User: This site on an HNH nuclease domain-containing protein from Roseobacteraceae mixes charged residues at a helix end with hydrophobic side chains in loops. How can an 88-residue minibinder satisfy both?

The target sequence: MAQSNEYTTPRWARFKAAIIRRDMGVCQMCGAALVVGRKHHRSAVVDHIRPAVLRPDLFYDPENTRAICKRCHDTDCQRIERRHAGDAEAIARAKSRQHDIGVDGWPL

The starting binder: SINKKLIKLAELQIRFFANRDDSLTDEIDRLFEELGEEAKKNETIAELISYLYDKYEEFKDNKSLSESERKQFVRRLRRFRRALKRQQ

The predicted pose of the binder on its target:
């Protein structure tokens, strides 16, 4: 099969840049500074909170996205998606529970 | 440094958006002017500063964010400030 898909389009590239900018270049799961433009475990990925395979209608919905690093995507997000396979709302709920604020009052 | 100024900007913006502290606008405006000059050398930083400026002007002019959107923006600012401090 050809490698062309929606992720290789200019529309996706513009959307990804906008989400990374909205999230200020910070991983929304672990707080690490994101890397752009090269392979790195902190390289920015746009995570679809409800996976695109389950909710293709939300593919370009900014409210269904967050910028995260590749490590968080490949570990924690994949684990959540496997644990709740086929249930987009359970996945979204599990992803929302990973928001943390330190005891020093940052951020909530 | 630009990093130090970005941290200060994030601190002021957090207070401005969280508490609607209008006493901060003169200082925020001055920081945006300084950052705009310093960011000319880095397109990624310049685009971020432009985004933050647009959000600041939108909120200042009462072209409102909903309560949910405001809280999300403050949360992102806090994460940003923390990430910048880790780089020092």
């Amino acid at each position: 099969m050809a490698q062309s898909n929606e992720y290789t389009t200019p529309r996706w590239a513009r959307f990804k840049a906008a989400i990374i900018r909205r999230d200020m270049g910070v991983c929304q799961m672990c707080g690490a500074a994101l890397v752009v433009g090269r392979k790195h475990h902190r390289s920015a990925v746009v995570d679809h909170i409800r996976p695109a395979v389950l909710r293709p209608d939300l593919f370009y919905d900014p409210e269904n996205t967050r910028a995260i690093c590749k490590r968080c995507h490949d570990t924690d997000c994949q684990r959540i998606e496997r644990r709740h396979a086929g249930d987009a709302e359970a996945i979204a709920r599990a992803k929302s529970r990973q928001h943390d604020i330190g005891v020093d009052g940052w951020p909530l | 440094s630009i990093n130090k100024k970005l941290i200060k900007l994030a601190e002021l913006q957090i207070r401005f958006f969280a508490n609607r502290d209008d006493s901060l606008t003169d200082e925020i405006d001055r920081l945006f002017e300084e950052l705009g000059e310093e960011a000319k050398k880095n397109e990624t930083i310049a685009e971020l500063i432009s985004y933050l400026y647009d959000k600041y002007e939108e909120f200042k002019d009462n072209k409102s964010l909903s309560e949910s959107e405001r809280k999300q923006f403050v949360r992102r600012l806090r994460r940003f400030r923390r990430a910048l401090k880790r780089q020092q």

Reply: It has to cover nonpolar surface while leaving polar groups with partners or access to water. Initially, binder helices 3 and 4 surround target Met24, and helix 4 supplies several arginines. All structures and binding outcomes here are computed, not measured. Mutations are made on the parent, the best design so far.

User: What happens with Arg75Lys + Arg76Asn + Arg78Lys + Arg79Asp?

Reply: Predicted binding is much weaker. In the parent, Arg76 forms a salt bridge with target Asp23, Arg75 and Arg79 hydrogen-bond to target His99 and Gln28, and Arg78 lies against target Trp106 and Pro107. No reliable pose emerges, perhaps because the shorter replacements cannot reach these partners.

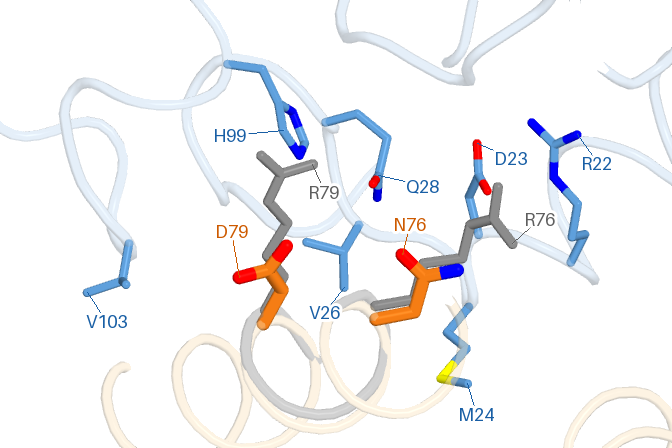
Arg76Asn and Arg79Asp near target Asp23 and Gln28, with old side chains gray, new ones orange and target residues blue. In every panel, a dashed line is a polar contact in that particular model; some don't hold up in repeat predictions, and the text doesn't count them.

User: And Arg75Tyr + Arg76Pro + Leu77Phe + Arg78His?

Reply: This is predicted to be highly deleterious, and the pose is uncertain. Proline cannot keep the salt bridge to target Asp23 and probably distorts helix 4, just where Leu77 meets target Met24.

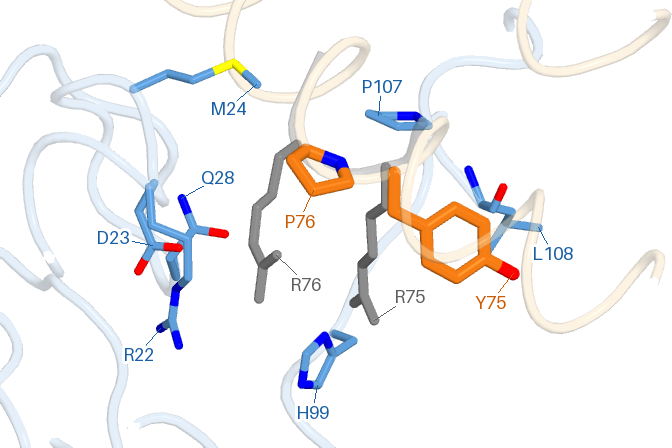
Arg75Tyr and Arg76Pro overlaid on the parent's pose, near target Asp23 and His99.

User: What about Ile14Thr + Gln72Lys + Leu77Asn + Phe80Leu?

Reply: The calculation strongly disfavors it and finds no dependable placement. Binder residues 14 and 72 contribute little contact, but Leu77 and Phe80 cover target Met24, with Phe80 also reaching target Val26. A polar residue and a smaller one likely cover this patch poorly.

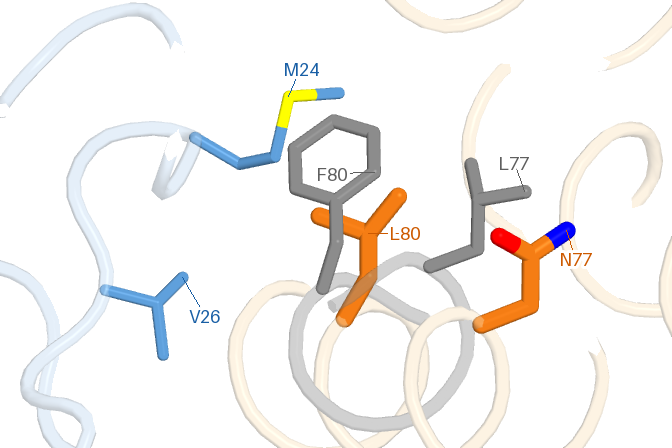
Phe80Leu and Leu77Asn beside target Met24 and Val26.

User: How does Phe73Arg + Arg76Tyr + Arg79Ile + Arg81Thr fare?

Reply: It is predicted to bind far worse, without a settled pose. A charge replaces the ring that touches target Met24, and the side chains bonding to target Asp23 and Gln28 are gone. Any of these could matter.

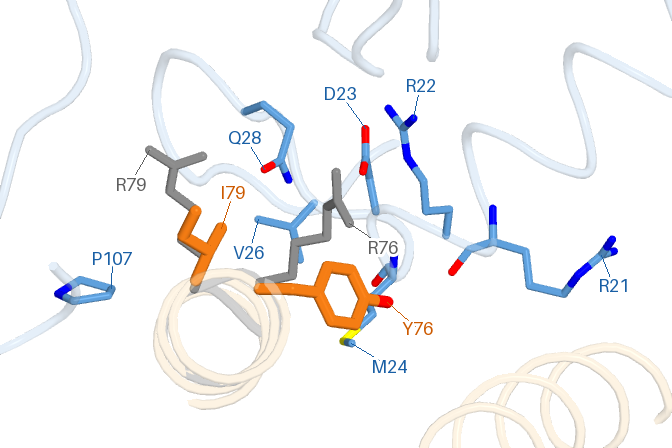
Arg76Tyr and Arg79Ile superimposed on the parent's pose, near target Asp23 and Gln28.

User: And Leu52Val + Leu77Phe + Arg81Lys + Ala83Asn?

Reply: These mutations are predicted to weaken binding greatly. The parent's two leucines contact target Met24, and its Ala83 meets target Val26. Altered shape and added polarity may spoil that fit, though the new arrangement is too uncertain to tell.

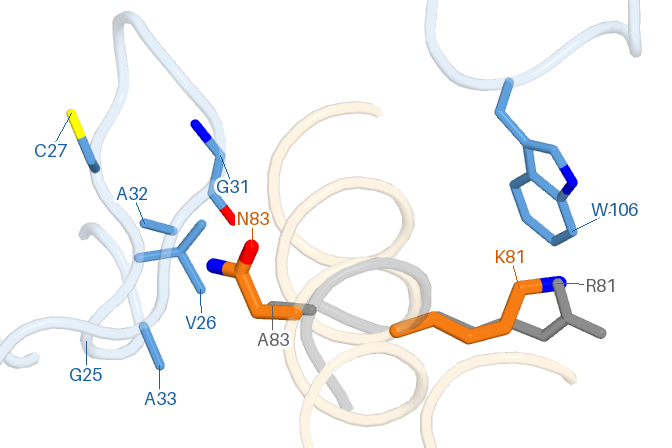
Ala83Asn and Arg81Lys placed on the parent's pose, with target Val26 and Ala33.

User: What does Glu47Pro + Leu48Ala + Tyr51Asp + Arg79Tyr do?

Reply: Predicted binding is far weaker. Asp51 gains a salt bridge to target Arg21, and Tyr79 spreads across target Gln28, Met29 and Asp100. However, binder residue 48 loses target Met24, residue 51 loses target Arg22, and Phe80 leaves target Val26. The gains apparently cannot offset the lost packing and a proline in helix 3.

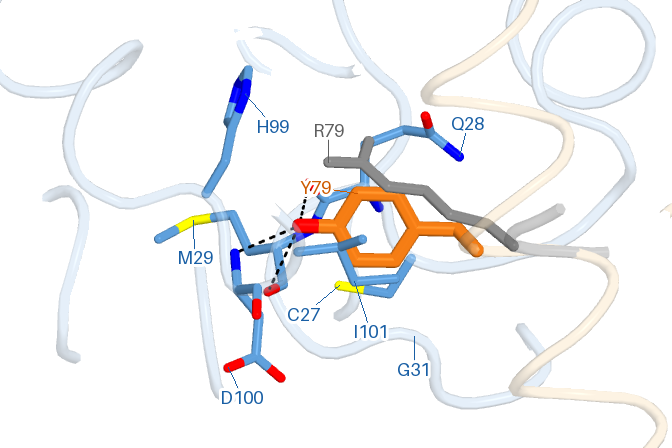
Arg79Tyr among target Gln28, Met29 and Asp100.

User: What about Thr44Leu + Glu47Ser + Leu48Val + Lys71Trp?

Reply: This is predicted to be beneficial, and it becomes the parent. Thr44 had no stable contact, whereas Leu44 rests on target Gly25 and Val36, and Val48 still touches target Met24. Ser47 only grazes target Arg21, and Trp71 has no steady partner. Wider hydrophobic coverage is a plausible cause, but no mutation is isolated.

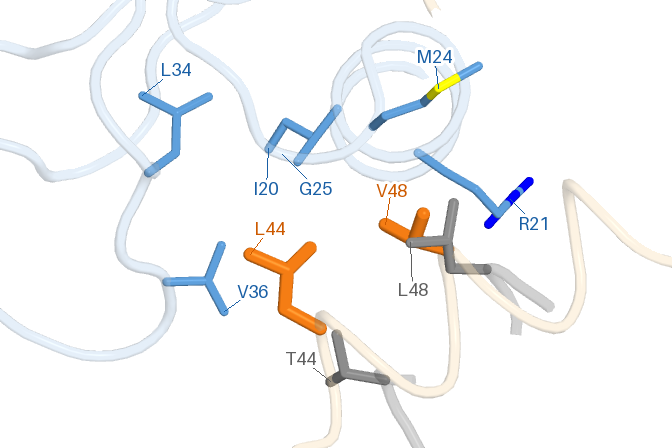
Leu48Val and Thr44Leu beside target Met24, Gly25 and Val36.

User: And Ser47Pro + Leu77Ile + Ala83Val + Arg86His?

Reply: The design is heavily disfavored by the calculation, with no trustworthy pose. Proline may disturb helix 3, and beta-branched residues may fit poorly against target Met24 and Val26. Arg86, which in this parent bonds to the target's Cys30 backbone, is also removed.

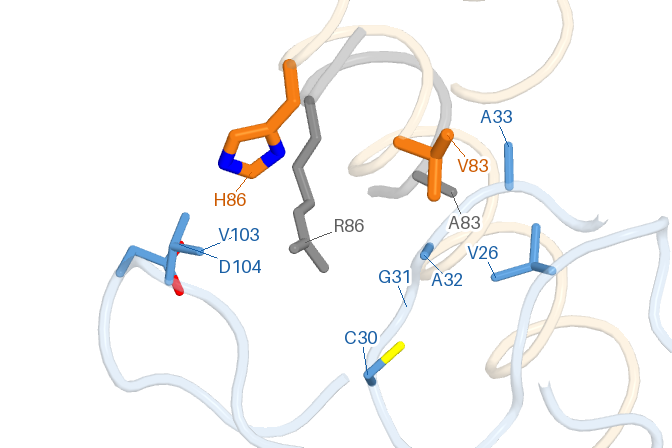
Ala83Val and Arg86His near target Val26 and Cys30.

User: How about Leu44Phe + Tyr51Ser + Arg76Phe + Gln87Ile?

Reply: Binding is predicted to be much weaker, and the binder's position is unresolved. Serine is probably too small to replace Tyr51 against target Arg21 and Arg22, and Phe76 cannot form a salt bridge with target Asp23.

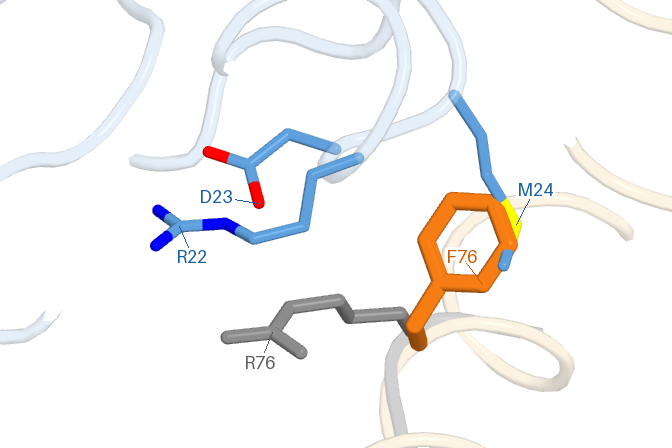
Arg76Phe overlaid on the parent's pose, beside target Arg22, Asp23 and Met24.

User: And Val48Ala + Tyr51Gln + Leu52Met + Arg76Tyr?

Reply: It is predicted to bind worse. The binder shifts, with Ala48 and Met52 still touching target Met24 and Gln51 bonding to the target's Arg21 backbone. Tyr76 lies against target Arg22 and Trp106, removing a close approach of like charges but also the bridge to target Asp23. That trade may be unprofitable, and binder Arg79 loses its bond to target Gln28 too.

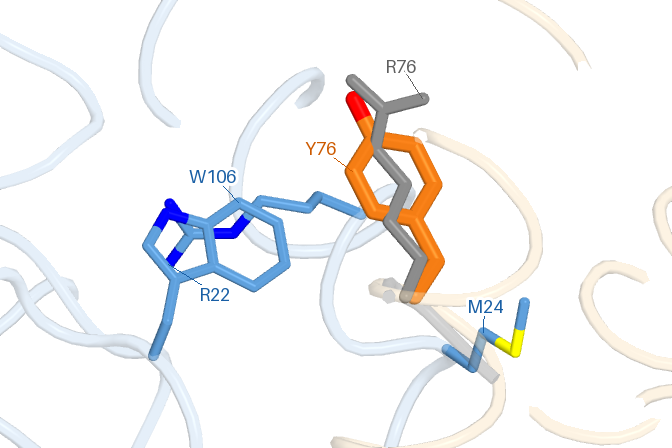
Arg76Tyr near target Arg22 and Trp106, with the old binder superimposed on the new pose.

User: What comes of Leu44Ala + Leu77Phe + Arg79Asn + Ala83Gly?

Reply: The set is predicted to be very deleterious and yields no convincing pose. Smaller residues presumably uncover target Val36 and Val26, while glycine tends to loosen a helix. Phe77 again replaces a leucine that meets target Met24.

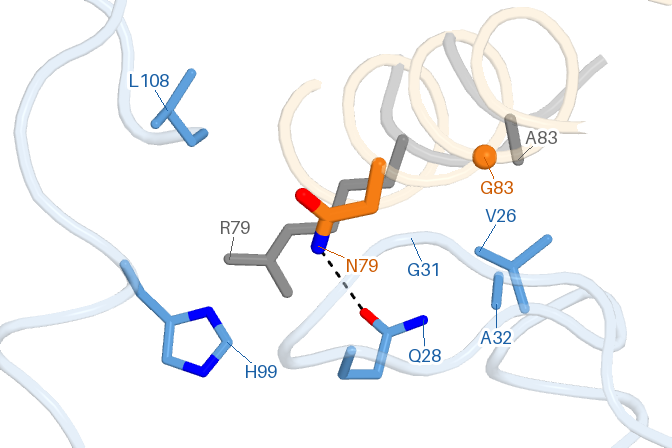
Arg79Asn and Ala83Gly near target Gln28 and Val26.

User: And Leu44Gln + Ser47His + Tyr51Val + Arg76His?

Reply: It is predicted to weaken binding sharply, leaving the pose in doubt. Glutamine makes the contact with target Val36 polar, valine removes the ring against target Arg21 and Arg22, and mostly neutral histidine is likely a poor partner for target Asp23.

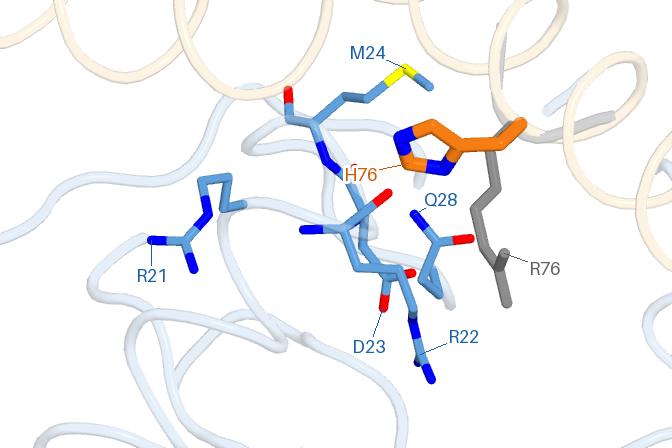
Arg76His superimposed on the parent's pose, near target Arg22 and Asp23.

User: What about Ala18Lys + Asn19Thr + Arg78Ser + Arg79Leu?

Reply: Predicted binding is stronger, so this is the new parent. Lys18 brings helix 1 into the interface, forming a salt bridge with target Asp104 and resting on target Trp106. Leu79 trades a hydrogen bond to target Gln28 for packing, while Thr19 and Ser78 make little or no contact. The pose shifts, and target Arg21 gains hydrogen bonds with the binder's Ser47 backbone and Ser50, plus a salt bridge with binder Asp54. The benefit may come from this whole rearrangement.

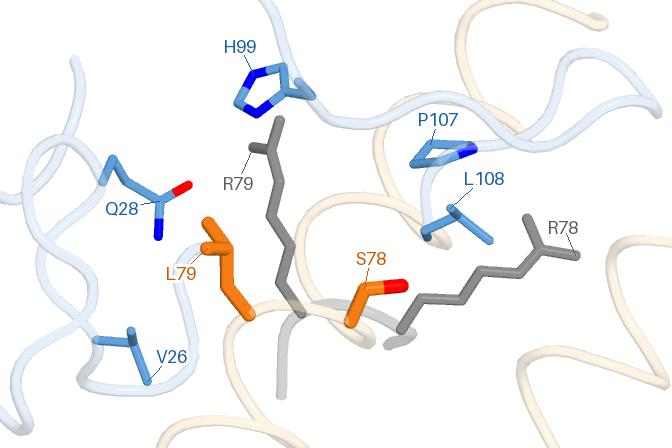
Arg79Leu and Arg78Ser near target Gln28, Pro107 and Leu108.

User: And Lys18Ala + Val48Leu + Trp71Lys + Leu79Arg?

Reply: These reversions are predicted to be strongly deleterious. In the shifted parent, Trp71 lies against target Ile101, Trp106 and Pro107, and of these Lys71 keeps only Trp106. Ala18 loses the bridge to target Asp104, and the hydrogen bonds to target Arg21 disappear. Arg79 gains a bridge to target Asp100, but that seems insufficient.

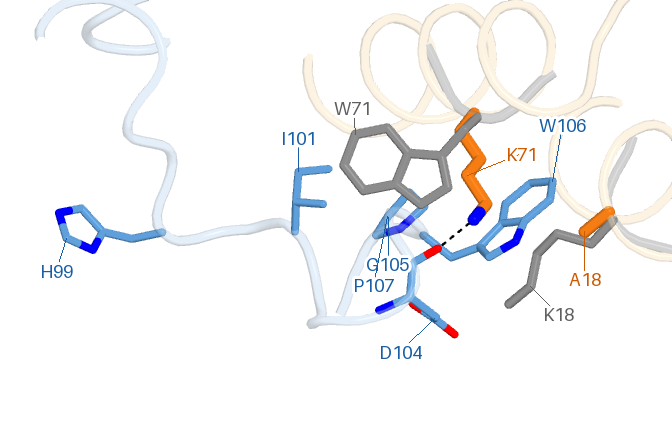
Trp71Lys and Lys18Ala near target Asp104, Trp106 and Pro107.

User: How does Phe17Ile + Val48Tyr + Phe73Trp + Arg82Tyr do?

Reply: The calculation disfavors it by a wide margin. Tyr48 extends from target Met24 to Arg21 and Gly25, but binder Ser50 and Asp54 let go of target Arg21, suggesting crowding. Trp73 only brushes target Met24, and Tyr82 exchanges a bond to the target's Leu108 backbone for contact with Gly31.

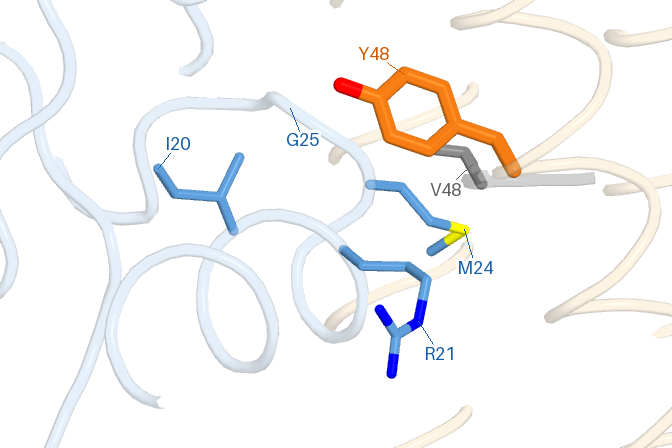
Val48Tyr beside target Arg21, Met24 and Gly25.

User: And Leu44Ala + Phe73Trp + Leu79Phe + Arg86Tyr?

Reply: It is predicted to bind much worse, with no reliable pose. Alanine probably falls short of target Val36, larger rings may fit badly at target Met24 and Gln28, and the arginine bonding to the target's Gly31 backbone is lost.

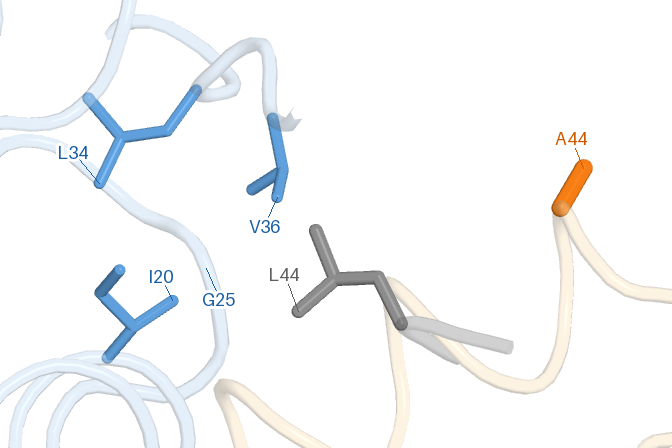
Leu44Ala overlaid on the parent's pose, near target Gly25 and Val36.

User: Which design is best overall?

Reply: The one carrying Ala18Lys + Asn19Thr + Thr44Leu + Glu47Ser + Leu48Val + Lys71Trp + Arg78Ser + Arg79Leu. It is predicted to bind far better than the start, with a confidently modelled interface.

Its sequence: SINKKLIKLAELQIRFFKTRDDSLTDEIDRLFEELGEEAKKNELIASVISYLYDKYEEFKDNKSLSESERWQFVRRLSLFRRALKRQQ

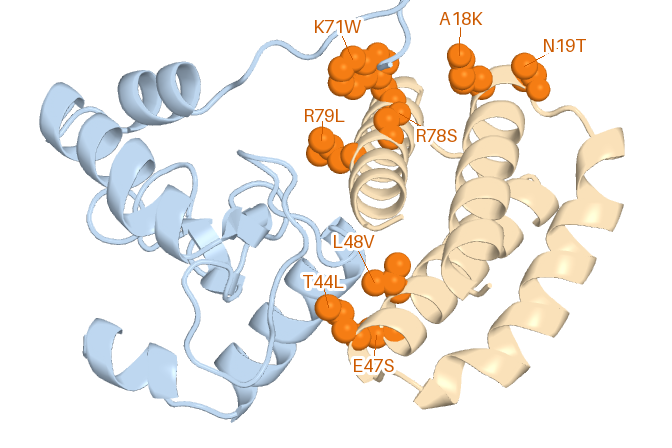
The final complex, with the target pale blue, the binder pale orange and side chains that differ from the start as orange spheres.

User: So what does this target want from a binder?

Reply: The predictions favor a hydrophobic collar around target Met24, made of binder Val48, Leu52, Phe73, Leu77 and Phe80. Beside it, Leu44 covers target Val36 and small Ala83 meets target Val26. A large aromatic at binder position 71 suits target Trp106 and Pro107, and leucine at 79 can rest on target Gln28.

Around this packing, they favor matched charges: binder Arg76 with target Asp23, Lys18 with target Asp104, and Asp54 with target Arg21, which binder Ser50 and Tyr51 also hold. Binder Arg75, Arg82 and Arg86 add hydrogen bonds to the target's loops.

The calculation disfavors designs that put proline in the contacting helices, add charge or bulk around target Met24, or replace binder Leu44, Tyr51, Arg76 or Leu77. Because mutations always come in groups, these preferences for individual positions remain inferences.